# Changing a minibinder against 7-carboxy-7-deazaguanine synthase

The surface that this minibinder covered on bacterial 7-carboxy-7-deazaguanine synthase consisted of a loop and neighbouring helices, with methionines, prolines and aromatic rings alongside charged side chains. The 84-residue binder lay against it mainly through its first helix.

Target sequence: MVETFHSVQGEGFWTGSNAFFLRLGGCDVYCPWCDQKESWNAHRYPQKSLGELVEMAKDANPAMVVITGGEPLMHNLAPLTEEFKNQGLRVHLETSGAHPFTGVFDWVTFSPKTYKMPDPSIYARVNELKIVVANPEDLDWAAMQESKLSEGVIKYLQPEWNTAESKELVFNYVLRHPQWRLSLQTHKFLGVR

Starting binder sequence: SHEYTEAEIRDLINTAAKFFMRWMRRFIKSAREGMAKGIPLSPEEKREGEDIARDWEKYFPYLTPANRKELKALIEEFREVLAQ

A model of the two together, with the target as the first chain:
């Protein structure tokens, strides 16, 4: 299942950019239950062809197409991303990194979760590390992930939206560790998608 | 771009497993506190939790014996909480 929307990138390095979002359905474990749940609990979105997605993205005239999801690397992203690039679109990926890397991108944002093991293939492909922080142990996780990445990777800590304590935790850490930046979900302050 | 050796992959997995076990302990504590207040895990949370546990079981062959033993015990406790 695929969802699309034209909005602004609200997070990380490209905050404020005109972006066409392509949200691929799927959990971190591909299973028929996810498909059955959608047919029982929500409107089914029709599958869209690659050609339809390309036309929608081109019509939006965005600064970039952002591929996100659930977990987009659960899909083979090579056909989709190759065609976007062939059509002159810049392509960004937002991923937990929990599956083997596929596709071609201009920018890769890696947001590993402690409950999902990152695939080793992600580490050579990362442009931006963004760790969502809900508790102090997430900062230790961020430091561990930082140690596996090249120094050129841009590094963000983002307060978990539903955890009030996370804002102060992130703020104080960034003040003590200048190689880290603060990311907010600015689109949520605007009430947009 | 350096390819990771088998030893480097095992080290990554075992380091990540320690963070996962901390996450599980917090989840278990939170779920039990919710139950005590009459707020049980949702069916969705139970399904997601079981998926997470199954994913991590795939890494058992790569874990040190100490990590495997500890993680196995934690997954059993985690599943008990999901079953409530």
């Amino acid at each position: 299942m695929v969802e699309t929307f034209h909005s602004v990138q609200g997070e990380g390095f490209w905050t404020g950019s005109n972006a066409f979002f392509l949200r691929l359905g799927g959990c971190d474990v591909y299973c028929p239950w996810c498909d059955q749940k959608e047919s029982w609990n929500a409107h089914r979105y029709p599958q869209k062809s690659l050609g339809e997605l390309v036309e929608m993205a081109k019509d939006a005239n965005p600064a970039m197409v952002v591929i996100t999801g659930g977990e987009p690397l659960m899909h083979n992203l090579a056909p989709l991303t190759e065609e976007f690039k062939n059509q002159g679109l810049r392509v960004h990926l937002e991923t937990s990194g929990a599956h083997p890397f596929t596709g071609v991108f201009d920018w890769v944002t890696f947001s590993p979760k402690t409950y999902k093991m990152p695939d080793p293939s992600i580490y050579a492909r990362v442009n931006e590390l963004k760790i969502v922080v809900a508790n102090p142990e997430d900062l230790d996780w961020a430091a561990m992930q930082e140690s596996k990445l090249s120094e050129g990777v841009i590094k963000y800590l983002q307060p978990e939206w539903n955890t009030a304590e996370s804002k102060e935790l992130v703020f104080n850490y960034v003040l003590r560790h200048p190689q880290w930046r603060l990311s907010l979900q600015t689109h949520k302050f605007l009430g947009v998608r | 771009s350096h390819e990771y050796t088998e030893a480097e992959i095992r080290d990554l997995i075992n380091t990540a497993a320690k963070f996962f076990m901390r996450w599980m302990r917090r989840f278990i504590k939170s779920a039990r506190e919710g139950m005590a207040k009459g707020i049980p895990l949702s069916p969705e949370e139970k399904r997601e939790g079981e998926d997470i546990a199954r994913d991590w079981e795939k890494y058992f062959p790569y874990l040190t014996p100490a990590n495997r033993k500890e993680l196995k015990a934690l997954i059993e406790e985690f599943r008990e909480v999901l079953a409530q």

Each design was made from the best design so far and compared with it. All structures, gains, losses and neutral effects described here were estimated by computation, and none was measured.

## Design 1: Y59->E

With Y59->E, the binder underperformed the starting design in silico by a wide margin. Y59, in the binder's second helix, had rested against target M117, and the variant could not be placed on the target with confidence. Methionine pairs well with aromatic rings, so a charged carboxylate was probably a poor substitute. Y59 stayed.

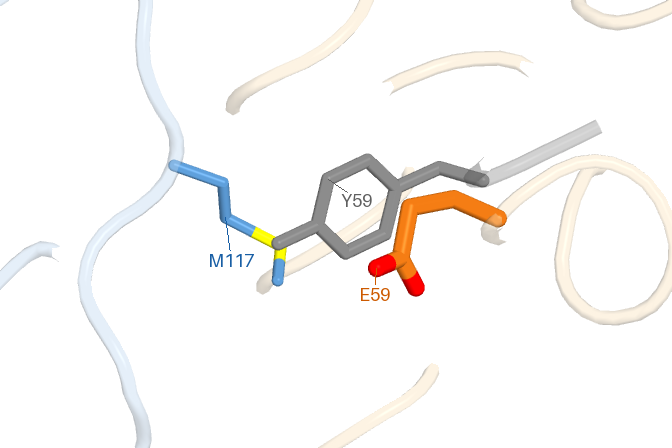
Y59->E beside target M117, with the old side chain in gray, the new one in orange and the target residue in blue. The close-ups each come from a single predicted structure, whose polar contacts are dashed; the text counts only contacts that most of the models share.

## Design 2: W23->L

The change W23->L was predicted to destabilize the complex severely. In the binder's first helix, W23 had leaned on Y115 of the target loop. No reliable binding mode emerged with leucine, which is also hydrophobic but may have been too small to replace the broad indole ring. W23 was retained.

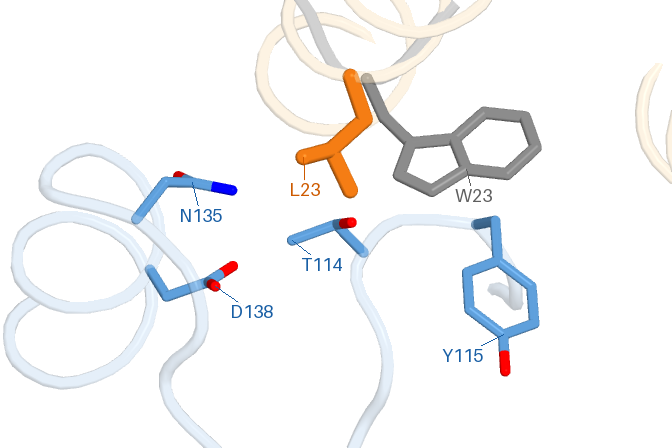
W23->L laid onto the earlier design's pose, with target T114, Y115, N135 and D138.

## Design 3: F19->T

The design carrying F19->T greatly underperformed in silico. From the binder's first helix, F19 had reached target T114, D140, W141 and M144, spanning loop and helix. The variant's placement was uncertain, but a short, polar threonine would plausibly leave much of that space unfilled. The starting design remained the best so far.

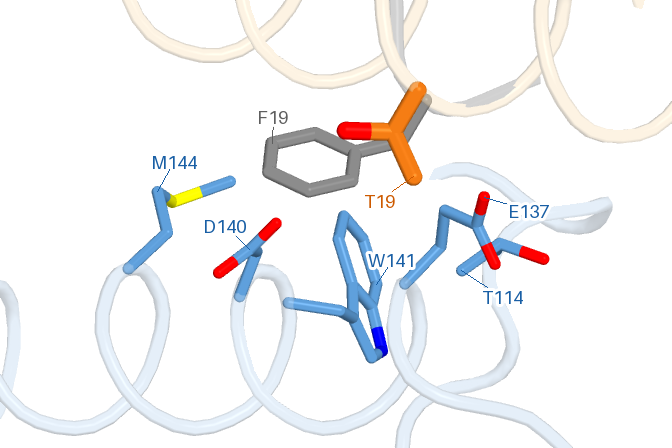
F19->T superimposed on the earlier design's pose, among target T114, E137, D140, W141 and M144.

## Design 4: S30->E

S30->E was predicted to stabilize the complex. Neither serine nor glutamate made lasting contact with the target from this position in the binder's first helix. Elsewhere on that helix, R22 gained a salt bridge to target D140.

The benefit may therefore have been indirect. Glutamate favors helices more than serine does and might have steadied this segment, although the contacts did not establish a cause. E30 was carried forward.

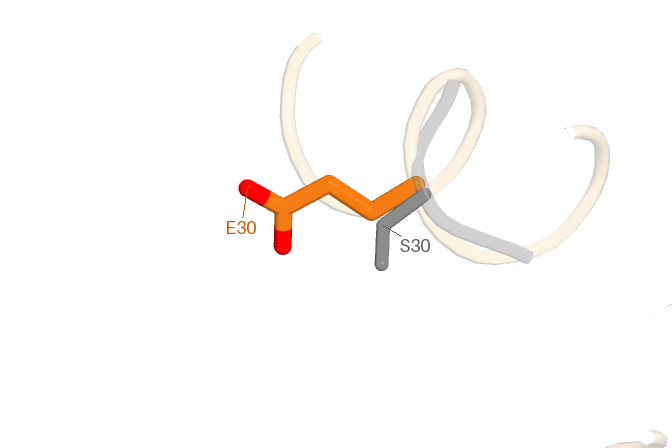
S30->E, with no target residue near enough to be drawn.

## Design 5: R26->P

Introducing R26->P was predicted to destabilize the complex strongly. Binder R26 had touched target N135 and formed a salt bridge with target E137, whereas the proline variant had no dependable bound arrangement. Proline lacks both the positive charge and a backbone amide hydrogen, so it could have removed the ion pair and distorted the binder's first helix at once. The change was dropped.

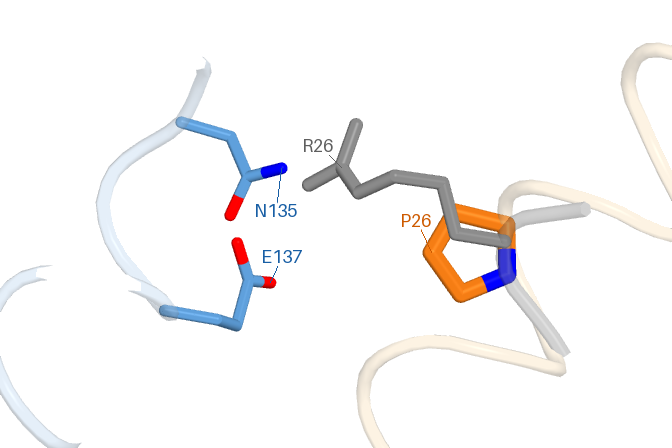
R26->P laid onto the earlier design's pose, near target N135 and E137.

## Design 6: L12->F

The L12->F design underperformed the best design so far in silico. L12, in the binder's first helix, had sat against target M117, Y123 and K148. Phenylalanine kept those partners and also reached target P118 and M144, but binder Y4 lost its contact with target Y123, and binder D11 lost its salt bridge to target K148.

The larger ring may have crowded its neighbours out of position. A side chain can touch more of the target while the design as a whole fares worse, and here L12 was kept.

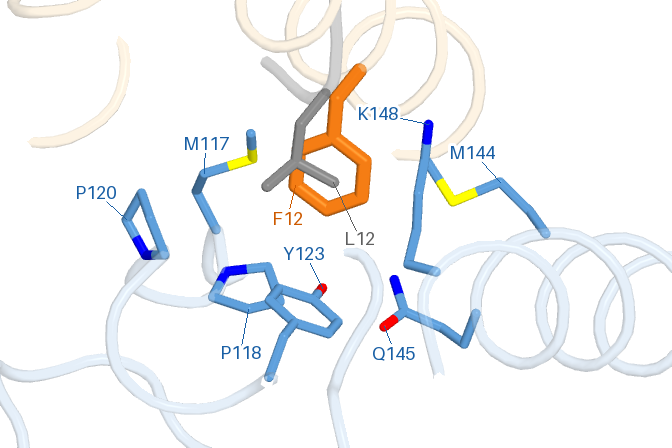
L12->F among target M117, P118, P120, Y123, M144, Q145 and K148.

## Design 7: T15->E

With T15->E, the binder outperformed the best design so far in silico. Threonine at this first-helix position had contacted target M144. Glutamate preserved that contact and formed a salt bridge with target K148, while binder D11 gave up its own bridge to that lysine.

The lysine thus changed partners, perhaps because position 15 offered better geometry. Glutamate's methylene groups can also lie against a methionine while its charged tip reaches beyond it. E15 joined E30 in the best design so far.

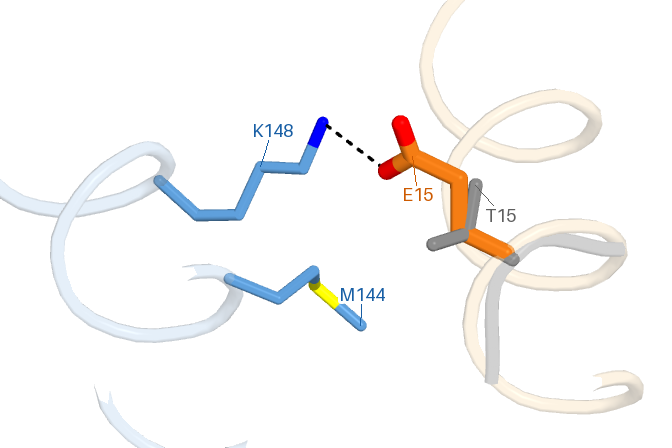
T15->E beside target M144 and K148.

## Design 8: A16->V

A16->V, in the binder's first helix, was predicted to stabilize the complex. Alanine had touched target M117 and W141, and valine reached P118 as well. Binder Y4 gained contact with target P120 but lost its hydrogen bond to the backbone of target K148, and binder L12 lost contact with target M144.

Valine's extra methyl groups probably filled a small hydrophobic gap, enough to outweigh those losses. V16 was carried forward.

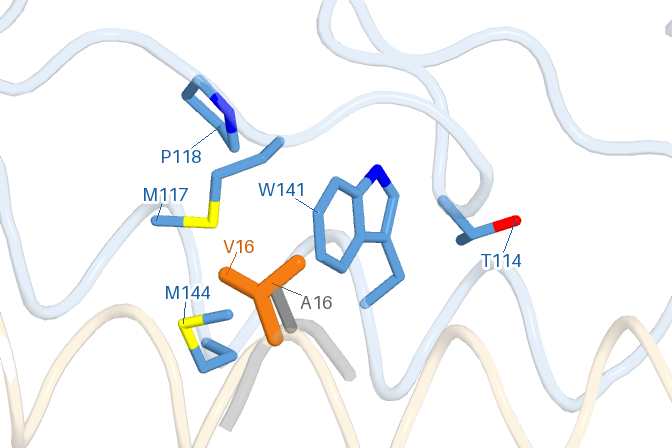
A16->V among target T114, M117, P118, W141 and M144.

## Design 9: Y4->E and E15->W

Together, Y4->E and E15->W were predicted to destabilize the complex greatly. Y4, in the loop before the binder's first helix, had lain against target P120 and Y123, and glutamate there found no lasting partner. Binder W15 touched target M144 but could not replace the salt bridge from E15 to target K148.

Losing either the aromatic contact or the ion pair could have been costly, and their shares could not be separated. Neither change was kept.

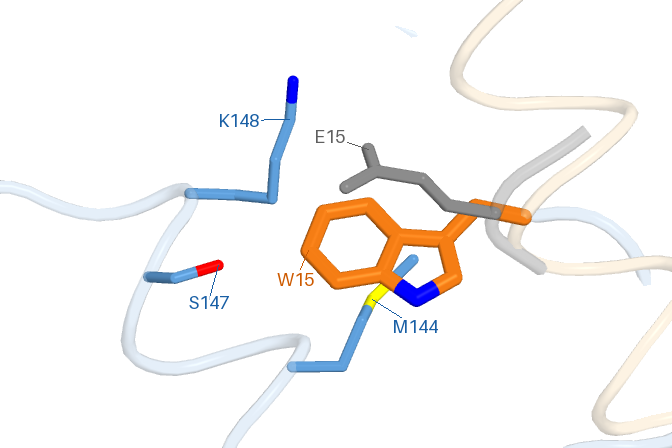
E15->W near target M144, S147 and K148.

## Design 10: K29->R

K29->R left the predicted stability of the complex about the same. Neither side chain engaged the target consistently from this site in the binder's first helix, and both carry a positive charge, so the interface probably experienced little difference. K29 stayed.

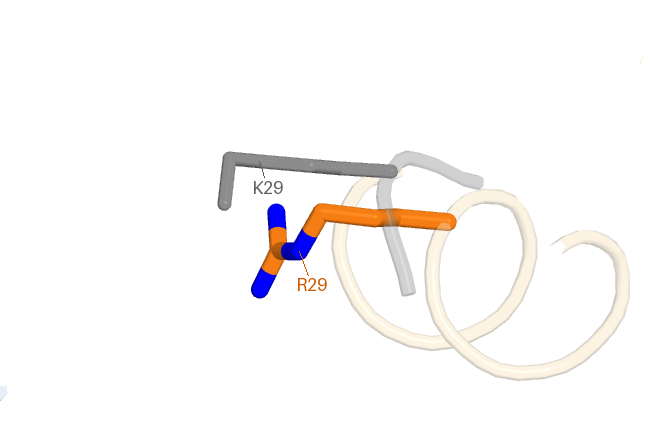
K29->R, with no target residue close enough to appear.

## Design 11: I9->L

In silico, the I9->L design performed roughly on a par with the best design so far. Early in the binder's first helix, both isoleucine and leucine rested on target P120. That contact apparently tolerated a different branching pattern in a side chain of the same size. The change was not adopted.

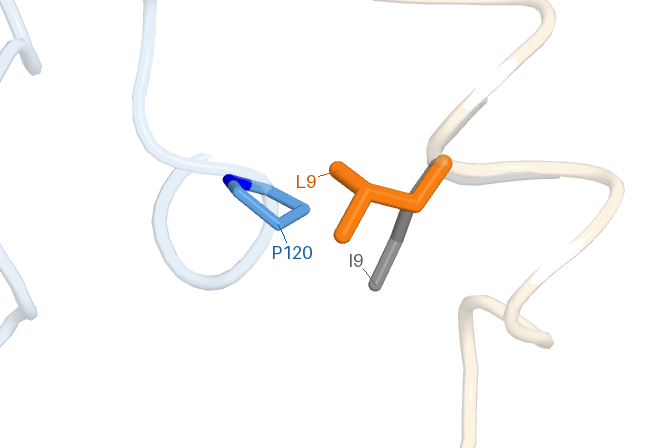
I9->L beside target P120.

## Design 12: E15->N and R47->F

The design combining E15->N and R47->F underperformed in silico. Binder N15 touched target M144 but lacked the salt bridge to target K148. In the binder's second helix, R47 had made no regular target contact, and F47 only grazed target Y30. Binder D11 recovered its bridge to K148, while binder Y4 regained its hydrogen bond to that lysine's backbone and lost contact with target P120.

The result fitted the idea that the lysine was better served from position 15 than from position 11, although R47->F could also have contributed. Both changes were discarded.

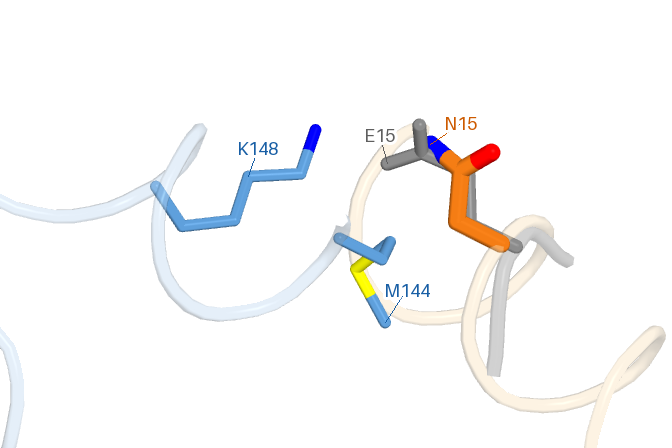
E15->N beside target M144 and K148.

## Design 13: I9->T and M24->L

Carrying I9->T and M24->L, both in its first helix, the binder outperformed the best design so far in silico. Threonine touched target P120 just as isoleucine had, and neither methionine nor leucine at binder position 24 held a persistent target contact. The contacts did not explain the gain, and neither change could be credited alone. Both were carried forward.

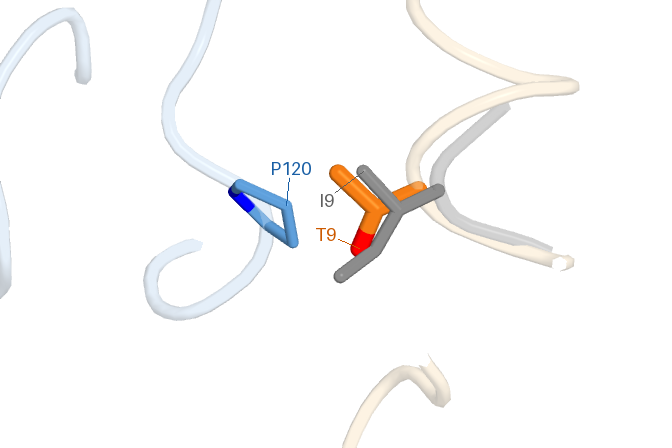
I9->T next to target P120.

## Design 14: I28->M

The predicted effect of I28->M was essentially neutral. This position in the binder's first helix had no stable target contact before or after, which may explain why exchanging hydrophobic side chains mattered little. I28 was retained.

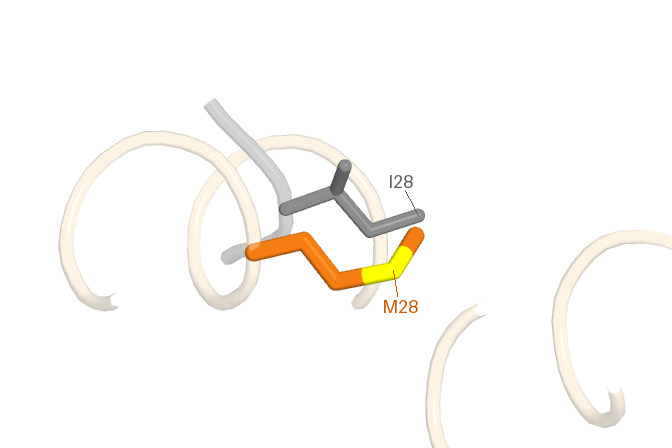
I28->M, with no target residue within drawing distance.

## Design 15: A66->E

A66->E was predicted neither to stabilize nor to destabilize the complex appreciably. In the binder's third helix, alanine and glutamate alike lacked a lasting partner on the target, so the added charge apparently had little bearing on the interface. A66 stayed.

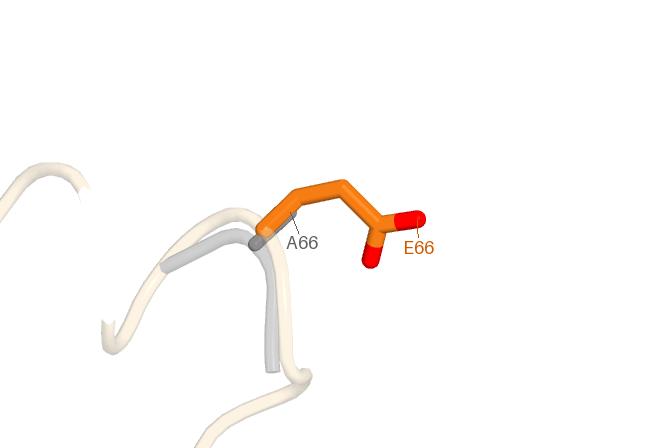
A66->E, with no target residue near enough to be shown.

## The resulting binder

Design 13 was the best overall. It carried I9->T, T15->E, A16->V, M24->L and S30->E, and it far outperformed the starting design in silico, with a confidently predicted interface.

Final binder sequence: SHEYTEAETRDLINEVAKFFMRWLRRFIKEAREGMAKGIPLSPEEKREGEDIARDWEKYFPYLTPANRKELKALIEEFREVLAQ

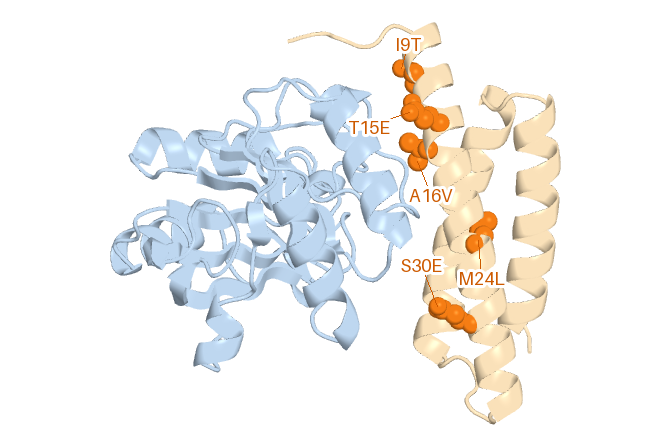
The whole final complex, with the target in pale blue, the binder in pale orange and side chains that differ from the start as orange spheres.

## What this target wants from a binder

The predictions favored an aromatic core: binder F19 between target T114, D140, W141 and M144, binder W23 on target Y115, and binder Y59 on target M117. Binder I13, F20, I52 and W56 also covered the target loop, with W56 hydrogen-bonded to the Y115 backbone, but these positions were never varied.

Beside that core, the predictions preferred moderately sized aliphatic side chains, with valine over alanine at binder position 16 and leucine over phenylalanine at position 12. Binder Y4 covered target P120 and Y123, though its contribution was not isolated, and position 9 appeared to accept isoleucine, leucine or threonine.

Around these contacts, the favored design matched charges, pairing binder E15, R22 and R26 with target K148, D140 and E137, respectively. Away from direct contact, it carried E30, along with L24, which was assessed only together with T9.

The predictions argued against replacing the core aromatics with smaller or charged residues, placing proline in the binding helix, or enlarging position 12. Less certainly, because those changes came in pairs, they also argued against giving up the tyrosine at binder position 4 or the negative charge at position 15.